Biochemist: A tryptophan on a target loop sits surrounded by side chains from both chains of an antibody Fv. The target is a DprA winged helix domain-containing protein from Actinomycetota, possibly just one domain.

Target: MSWRSHAENQAGVLMDDRRAHNHERDRQTVLDLIPSMQSWSPAVTTEELLKTVHLPRHRVLMLLHELHADGLAVEAGGRWRRSRGV

Starting design: VH: QVQLVQSGAEVRKPGASVTVSCKTSGYTSDERYDVWVRQAPGQGLEWMGVIIGEFDETYFAQKFKGRVTLTRDTSTSTVFMELSSLRSDDTAIYYCARYQVEYLSDGGFQWHAFWGQGTLVTVSS VL: DIVMTQSPLSLPVTPGEAASISCRSSQSLVDSRGNSRLDWYLQKPGQSPQLLIYLASKRYTGVPHRFSGSGSGTEFTLKISRVEAEDVGVYYCMQSYELATFGQGTKVEIK

The two are predicted to dock like this:
Amino acid sequence: MSWRSHAENQAGVLMDDRRAHNHERDRQTVLDLIPSMQSWSPAVTTEELLKTVHLPRHRVLMLLHELHADGLAVEAGGRWRRSRGV
Amino acid sequence: QVQLVQSGAEVRKPGASVTVSCKTSGYTSDERYDVWVRQAPGQGLEWMGVIIGEFDETYFAQKFKGRVTLTRDTSTSTVFMELSSLRSDDTAIYYCARYQVEYLSDGGFQWHAFWGQGTLVTVSS
Amino acid sequence: DIVMTQSPLSLPVTPGEAASISCRSSQSLVDSRGNSRLDWYLQKPGQSPQLLIYLASKRYTGVPHRFSGSGSGTEFTLKISRVEAEDVGVYYCMQSYELATFGQGTKVEIK
Repeated sequence: MSWRSHAENQAGVLMDDRRAHNHERDRQTVLDLIPSMQSWSPAVTTEELLKTVHLPRHRVLMLLHELHADGLAVEAGGRWRRSRGV
Repeated sequence: QVQLVQSGAEVRKPGASVTVSCKTSGYTSDERYDVWVRQAPGQGLEWMGVIIGEFDETYFAQKFKGRVTLTRDTSTSTVFMELSSLRSDDTAIYYCARYQVEYLSDGGFQWHAFWGQGTLVTVSS
Repeated sequence: DIVMTQSPLSLPVTPGEAASISCRSSQSLVDSRGNSRLDWYLQKPGQSPQLLIYLASKRYTGVPHRFSGSGSGTEFTLKISRVEAEDVGVYYCMQSYELATFGQGTKVEIK
């Protein structure tokens, strides 16, 4: 095994760590903009999120899908709230 | 214009249950909060619970958990509050209220609050 | 639970005088949009409560301009620039940041 192959493995691990950190940061940023179910603040629309967060459209939509699939956010009529207890 | 009309006064003995109805007429919004508040004689306002309209989620003040039930009949635009295991200190005027959002054309919103007329519930031996 | 504390609890006033009522929350009421989730209500004798101020400072439709609200975060004030006889009653602040909690009420009466 060459030292180049070893260095490429190390770089891959560091890139994976940075991607995971950036993903969790962006995910939390989106979640923080979604009102709690217990808050009487108006639910946030997808379009309002897109105007507020400085992330590409496809990334915001992906993160909303993930939050919904993970049970952290719910949607009704294009409007979002954090799930009960979140 | 939204109007809330509550059912009439009730008298109950300790240990019984009571149900107060609240019928809503006029404009409604998907973003609405059907709220219940009570006021014992000579006392302040005490929040009891809420139905979050667009998600049909209910929440209650800790003091009332296990004794209060909120339900909604959408076909009659009526919300029901049932309080069980009544005690003499449950004697109060019970109000329903509706909070809702009006979205404005400039992207803002206006908050609206409408209140029922109150229902006296008397609990006495 | 968010605790709402009003002062004073009793406020006798002479008609034409200004009145000031304070409300403090045990935690910040600032929501994700930067608005303070704080309302002011008046309950006149024998009546249901009525909304005066929402989002700390916004006057509800039909409320006279002598009523104004200010503050953000944890400290809020309702001012009546010139009290009229029809302003008597009990004033409540209410938070709606997490469920709801009323302050104790401030009874305003003519002395």

What holds them together?

Structural biologist: Every structure and outcome here is computed, not measured. Numbering is sequential along each chain, and residues without VH or VL are the target's. That tryptophan, Trp40, lies in the loop from Met37 to Ala43, which both chains grip. Nearby, acidic VH residues pair with Arg79, Arg81 and Arg84.

Biochemist: What happens with VH Glu31 to Tyr and VH Trp111 to Val?

Structural biologist: The variant is predicted to bind far worse. In CDR-H1, VH Glu31 pairs with Arg79 and hydrogen-bonds to the Ala43 backbone, while VH Trp111 in CDR-H3 rests against Trp40. The variant has no reliable placement, so lost charge and packing are only plausible causes.

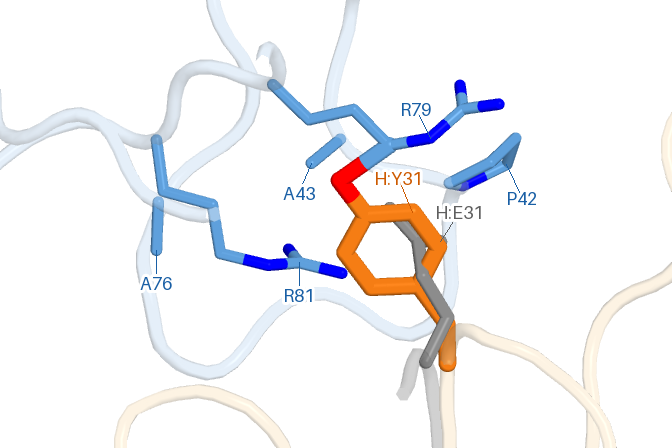
VH Glu31 to Tyr near Ala43 and Arg79, with the old side chain gray, the new orange and target residues blue. Each close-up shows one of several predicted models, with close polar atoms joined by dashes; a bond that most other predictions lack is treated as absent in the text.

Biochemist: And VH Asp30 to Trp, VH Glu54 to Gln, VH Phe55 to Asp and VH Phe109 to Leu?

Structural biologist: Predicted binding is far worse than the start's, with no dependable pose. The replaced acids form salt bridges with Arg79 and Arg81, and VH Phe109 touches Pro42. In CDR-H2, VH Phe55 covers Met37, Val74, Glu75, Ala76 and Arg81, a patch that aspartate probably fills poorly.

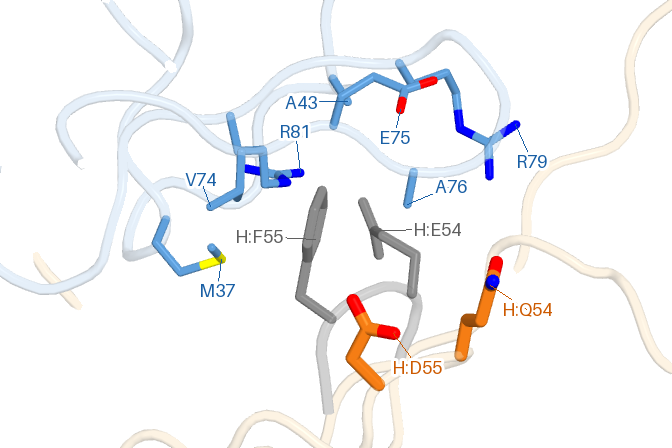
VH Phe55 to Asp and VH Glu54 to Gln, overlaid on the earlier pose near Val74 and Arg81.

Biochemist: What about VH Tyr33 to Lys with VH Ile52 to Tyr?

Structural biologist: That is also predicted to bind far worse. VH Tyr33 lies against Trp40 and hydrogen-bonds to Arg81, and VH Ile52 touches Met37. Lysine may be repelled by Arg81, but the new arrangement is uncertain.

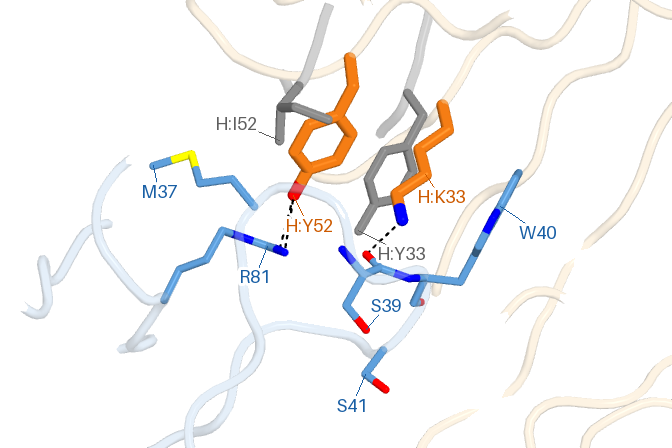
VH Tyr33 to Lys and VH Ile52 to Tyr near Met37, Trp40 and Arg81.

Biochemist: VH Glu31 to Ser, VH Tyr33 to Pro, VH Phe55 to Pro and VL Ser32 to Gln?

Structural biologist: Modelled binding is far worse, and the pose is unresolved. A salt bridge partner and two aromatic rings disappear, and the prolines could distort their loops. VL Ser32, in CDR-L1, originally touches Leu33.

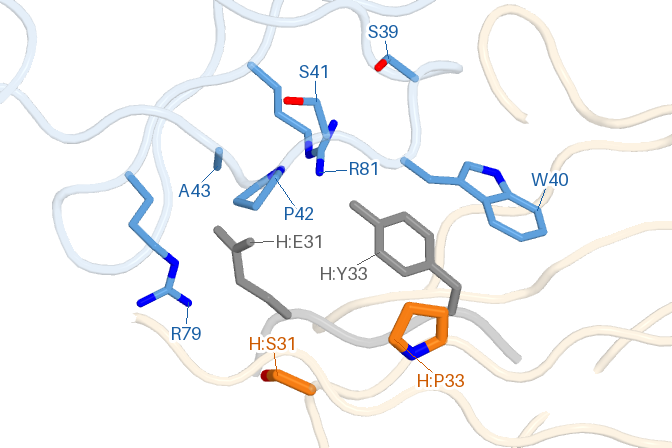
VH Glu31 to Ser and VH Tyr33 to Pro, overlaid on the earlier pose near Trp40 and Arg79.

Biochemist: How about VH Phe55 to Asn and VL Ser96 to Tyr?

Structural biologist: Expect far worse binding. In CDR-L3, VL Ser96 nestles against Trp40, their backbones hydrogen-bonded. Tyrosine may crowd that spot while asparagine gives up aromatic packing, though no trustworthy structure confirms either.

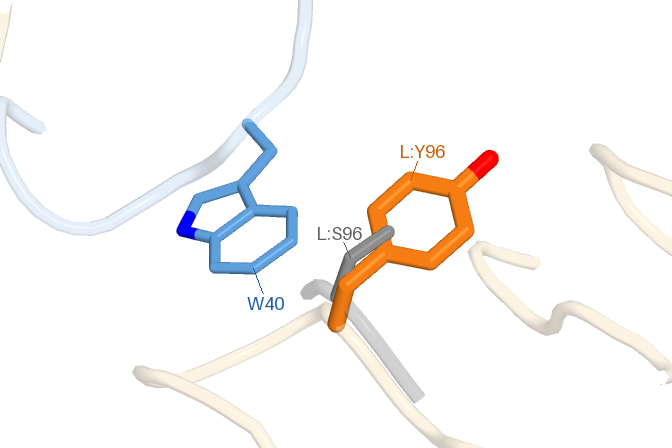
VL Ser96 to Tyr, overlaid on the earlier pose beside Trp40.

Biochemist: VH Asp30 to Tyr with VL Arg33 to Leu?

Structural biologist: This pair is predicted to bind far worse, without a settled pose. VL Arg33 pairs with Glu48 on a helix and hydrogen-bonds to Ser41 and the Pro42 and Ala43 backbones. A leucine side chain can do neither, and tyrosine cannot keep the Arg79 salt bridge.

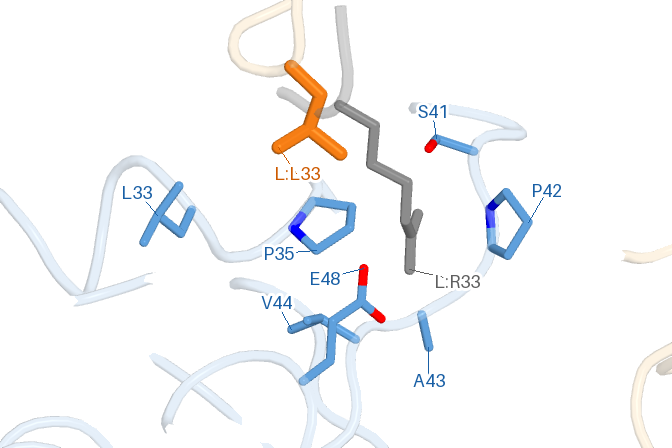
VL Arg33 to Leu, overlaid on the earlier pose near Pro42, Ala43 and Glu48.

Biochemist: And VH Tyr59 to Met with VH Val101 to Ile?

Structural biologist: It is predicted to bind worse than the start. Methionine keeps the tyrosine's contacts with Met37 and Gln38 but loses Arg84, while isoleucine meets Pro42 as valine does. Elsewhere, VH Glu54 loses Arg81 and VH Val50 leaves Trp40, perhaps outweighing gains such as VH Tyr103 against Arg79.

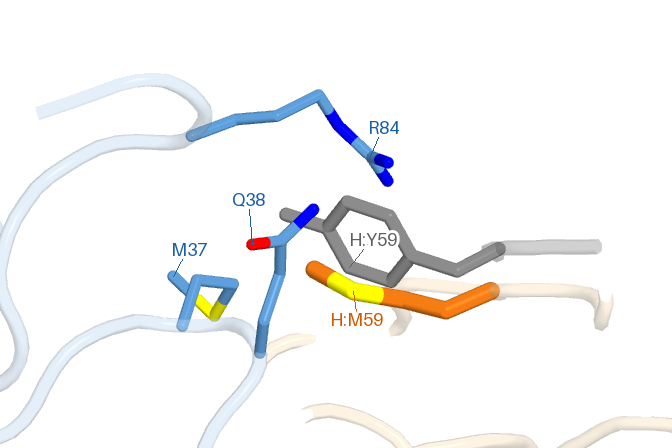
VH Tyr59 to Met near Met37, Gln38 and Arg84.

Biochemist: What of VH Asp30 to Ala and VL Tyr97 to Ile?

Structural biologist: This variant is predicted to bind better and becomes the best design so far. Alanine gives up the Arg79 salt bridge, so that bridge appears dispensable. VL position 97 only grazes Gln38 and Ser39 with either side chain. These contacts don't explain the gain.

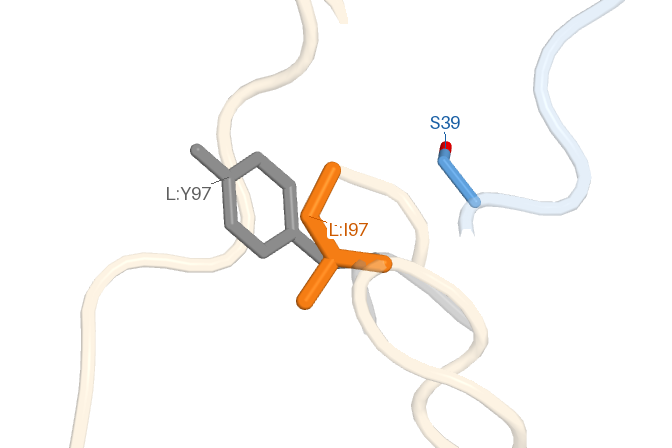
VL Tyr97 to Ile beside Ser39.

Biochemist: From there, VH Tyr33 to Lys, VH Phe55 to Arg, VH Tyr103 to Phe and VL Leu99 to Arg?

Structural biologist: Computed binding is far worse, with no convincing placement. Positive charges replace two rings touching Arg81, which suggests repulsion. VH Tyr103, which hydrogen-bonds to Arg79, loses its hydroxyl, and the leucine lying against Gln38 goes too.

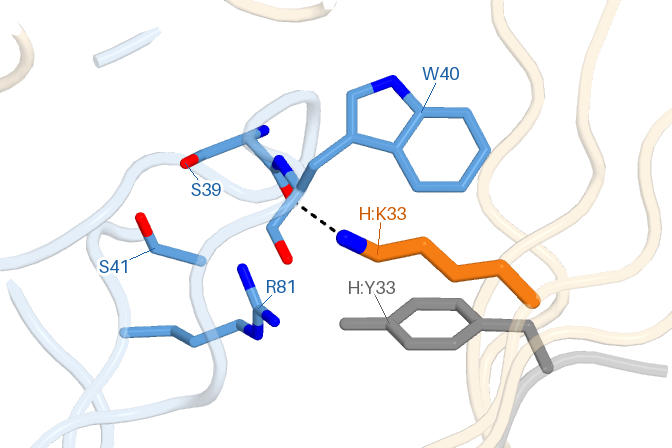
VH Tyr33 to Lys near Trp40 and Arg81.

Biochemist: VL Arg37 to Met and VL Ser96 to Gly?

Structural biologist: Together they are predicted to bind worse than the best design so far. Methionine touches Trp40 and Ser41 but lacks arginine's hydrogen bond to the Trp40 backbone. Glycine keeps serine's backbone bond to Trp40 but loses its packing. Either loss could matter, despite new contacts from VH Tyr103 to Ala43 and Thr45.

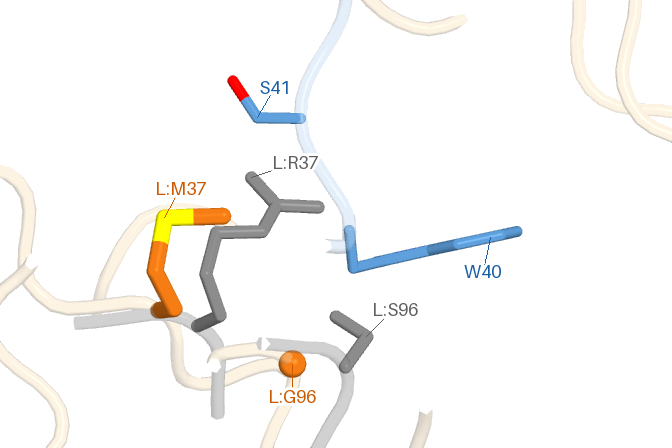
VL Arg37 to Met and VL Ser96 to Gly beside Trp40 and Ser41.

Biochemist: How do VH Phe55 to Gln, VH Tyr99 to Leu, VH Phe109 to Lys and VL Ser32 to Asn fare?

Structural biologist: Far worse in predicted binding. Aromatic rings vanish from the Met37 patch, Trp40 and Pro42 at once, and the Leu33 neighbor changes. Lost packing is a likely cause, though the new geometry is unclear.

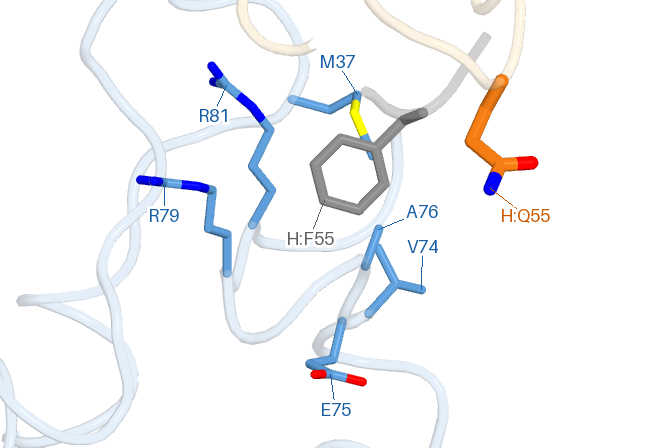
VH Phe55 to Gln, overlaid on the earlier pose near Met37, Val74 and Arg81.

Biochemist: VH Glu54 to Asp, VH Tyr59 to Lys, VL Ser32 to Asp and VL Ser96 to Met?

Structural biologist: The prediction is far worse binding, with no firm pose. The shorter acid might miss Arg81, lysine would bring positive charge toward Arg84, and methionine may crowd Trp40. Their effects cannot be separated.

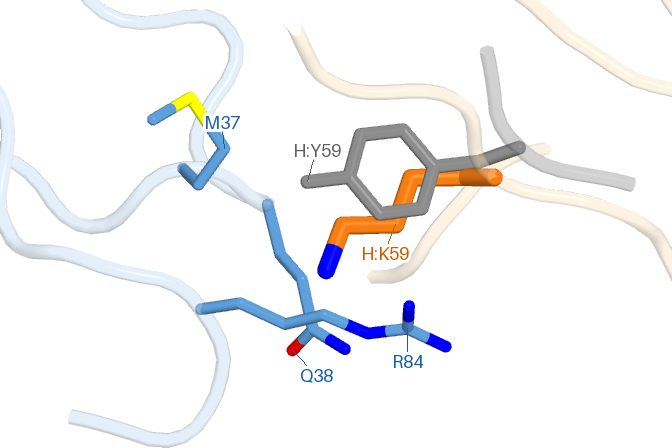
VH Tyr59 to Lys near Met37, Gln38 and Arg84.

Biochemist: And VH Thr58 to Arg, VH Trp111 to Phe, VL Ser32 to Ile and VL Ile97 to Leu?

Structural biologist: This set is predicted to bind better, and all four replacements carry forward. VH Arg58 makes a backbone hydrogen bond to Arg84, which threonine makes at the start but no longer holds steadily. VH Phe111 meets Pro42 instead of Trp40, and VL Ile32 meets Pro35 instead of Leu33. VL Leu97 gains a backbone hydrogen bond to Ser39. Nonpolar packing against prolines plausibly helps, but no replacement is isolated.

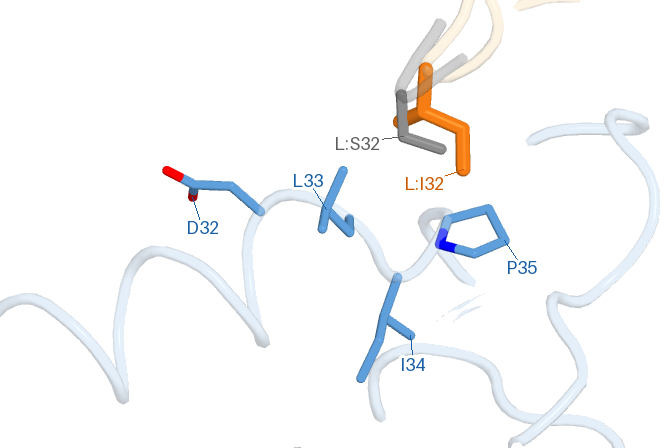
VL Ser32 to Ile near Leu33 and Pro35.

Biochemist: From that design, VH Val35 to Tyr, VH Val50 to Pro, VH Glu54 to Asp and VL Arg37 to Tyr?

Structural biologist: Binding is predicted to be worse. Both valines touch Trp40; VH Tyr35 keeps that contact, but proline doesn't. Shortening VH Glu54 loses its salt bridge, now with Arg79. VL Tyr37 lies along Trp40, Ser41 and Pro42 but, like methionine earlier, drops the hydrogen bond to the Trp40 backbone, suggesting that packing is no substitute.

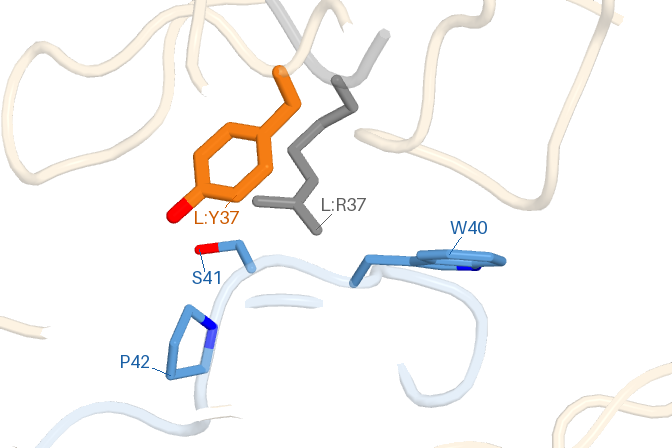
VL Arg37 to Tyr beside Trp40, Ser41 and Pro42.

Biochemist: What about VH Glu31 to Lys, VH Tyr33 to Leu, VL Asp31 to Gln and VL Ser96 to Asp?

Structural biologist: The variant is predicted to bind far worse and cannot be placed reliably. VH Glu31 now pairs with Arg79 and Arg81, so lysine probably repels them. The other replacements may disturb packing and hydrogen bonds at Trp40 and Ser41.

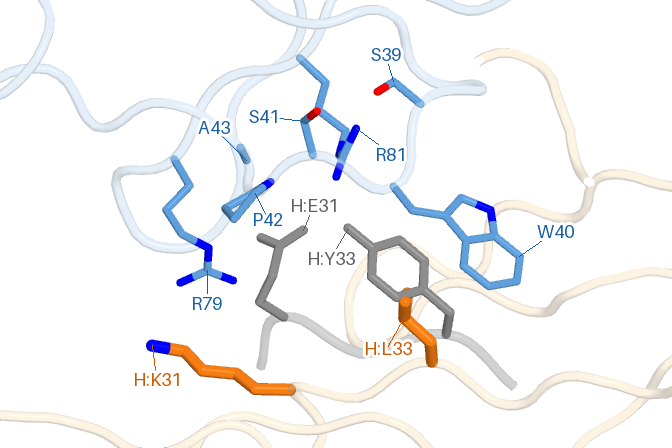
VH Glu31 to Lys and VH Tyr33 to Leu, overlaid on the earlier pose near Trp40, Arg79 and Arg81.

Biochemist: Which design is best overall?

Structural biologist: The one carrying VH Ala30, VH Arg58, VH Phe111, VL Ile32 and VL Leu97. It is predicted to bind far better than the start, with moderate confidence in its interface.

Its sequence: VH: QVQLVQSGAEVRKPGASVTVSCKTSGYTSAERYDVWVRQAPGQGLEWMGVIIGEFDERYFAQKFKGRVTLTRDTSTSTVFMELSSLRSDDTAIYYCARYQVEYLSDGGFQFHAFWGQGTLVTVSS VL: DIVMTQSPLSLPVTPGEAASISCRSSQSLVDIRGNSRLDWYLQKPGQSPQLLIYLASKRYTGVPHRFSGSGSGTEFTLKISRVEAEDVGVYYCMQSLELATFGQGTKVEIK

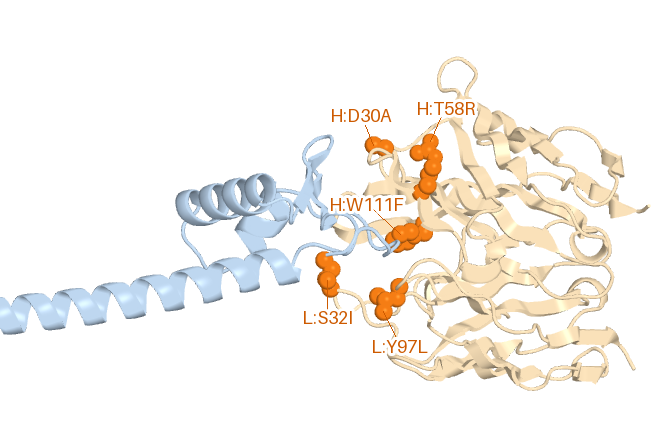
The final complex, with the target pale blue, the binder pale orange and side chains that differ from the start as orange spheres.

Biochemist: So what does this target want from a binder?

Structural biologist: The predictions favor enclosing Trp40 with aromatics at VH 33 and 99, valines at VH 35 and 50, and a small serine at VL 96. They favor arginines at VL 33 and 37 to hydrogen-bond to the loop's backbone, and nonpolar side chains at VL 32 and VH 101, 109 and 111 against Pro35 and Pro42. Rings at VH 55 and 59 cover the Met37 region, while glutamates at VH 31, 54 and 57 meet the target's arginines.

Because the replacements come in groups, each preference is an inference. With that caution, the predictions argue against positive charge at VH 31, 33, 55 or 59, bulk at VL 96, and stripping away the aromatic rings or the hydrogen bonds around the Trp40 loop.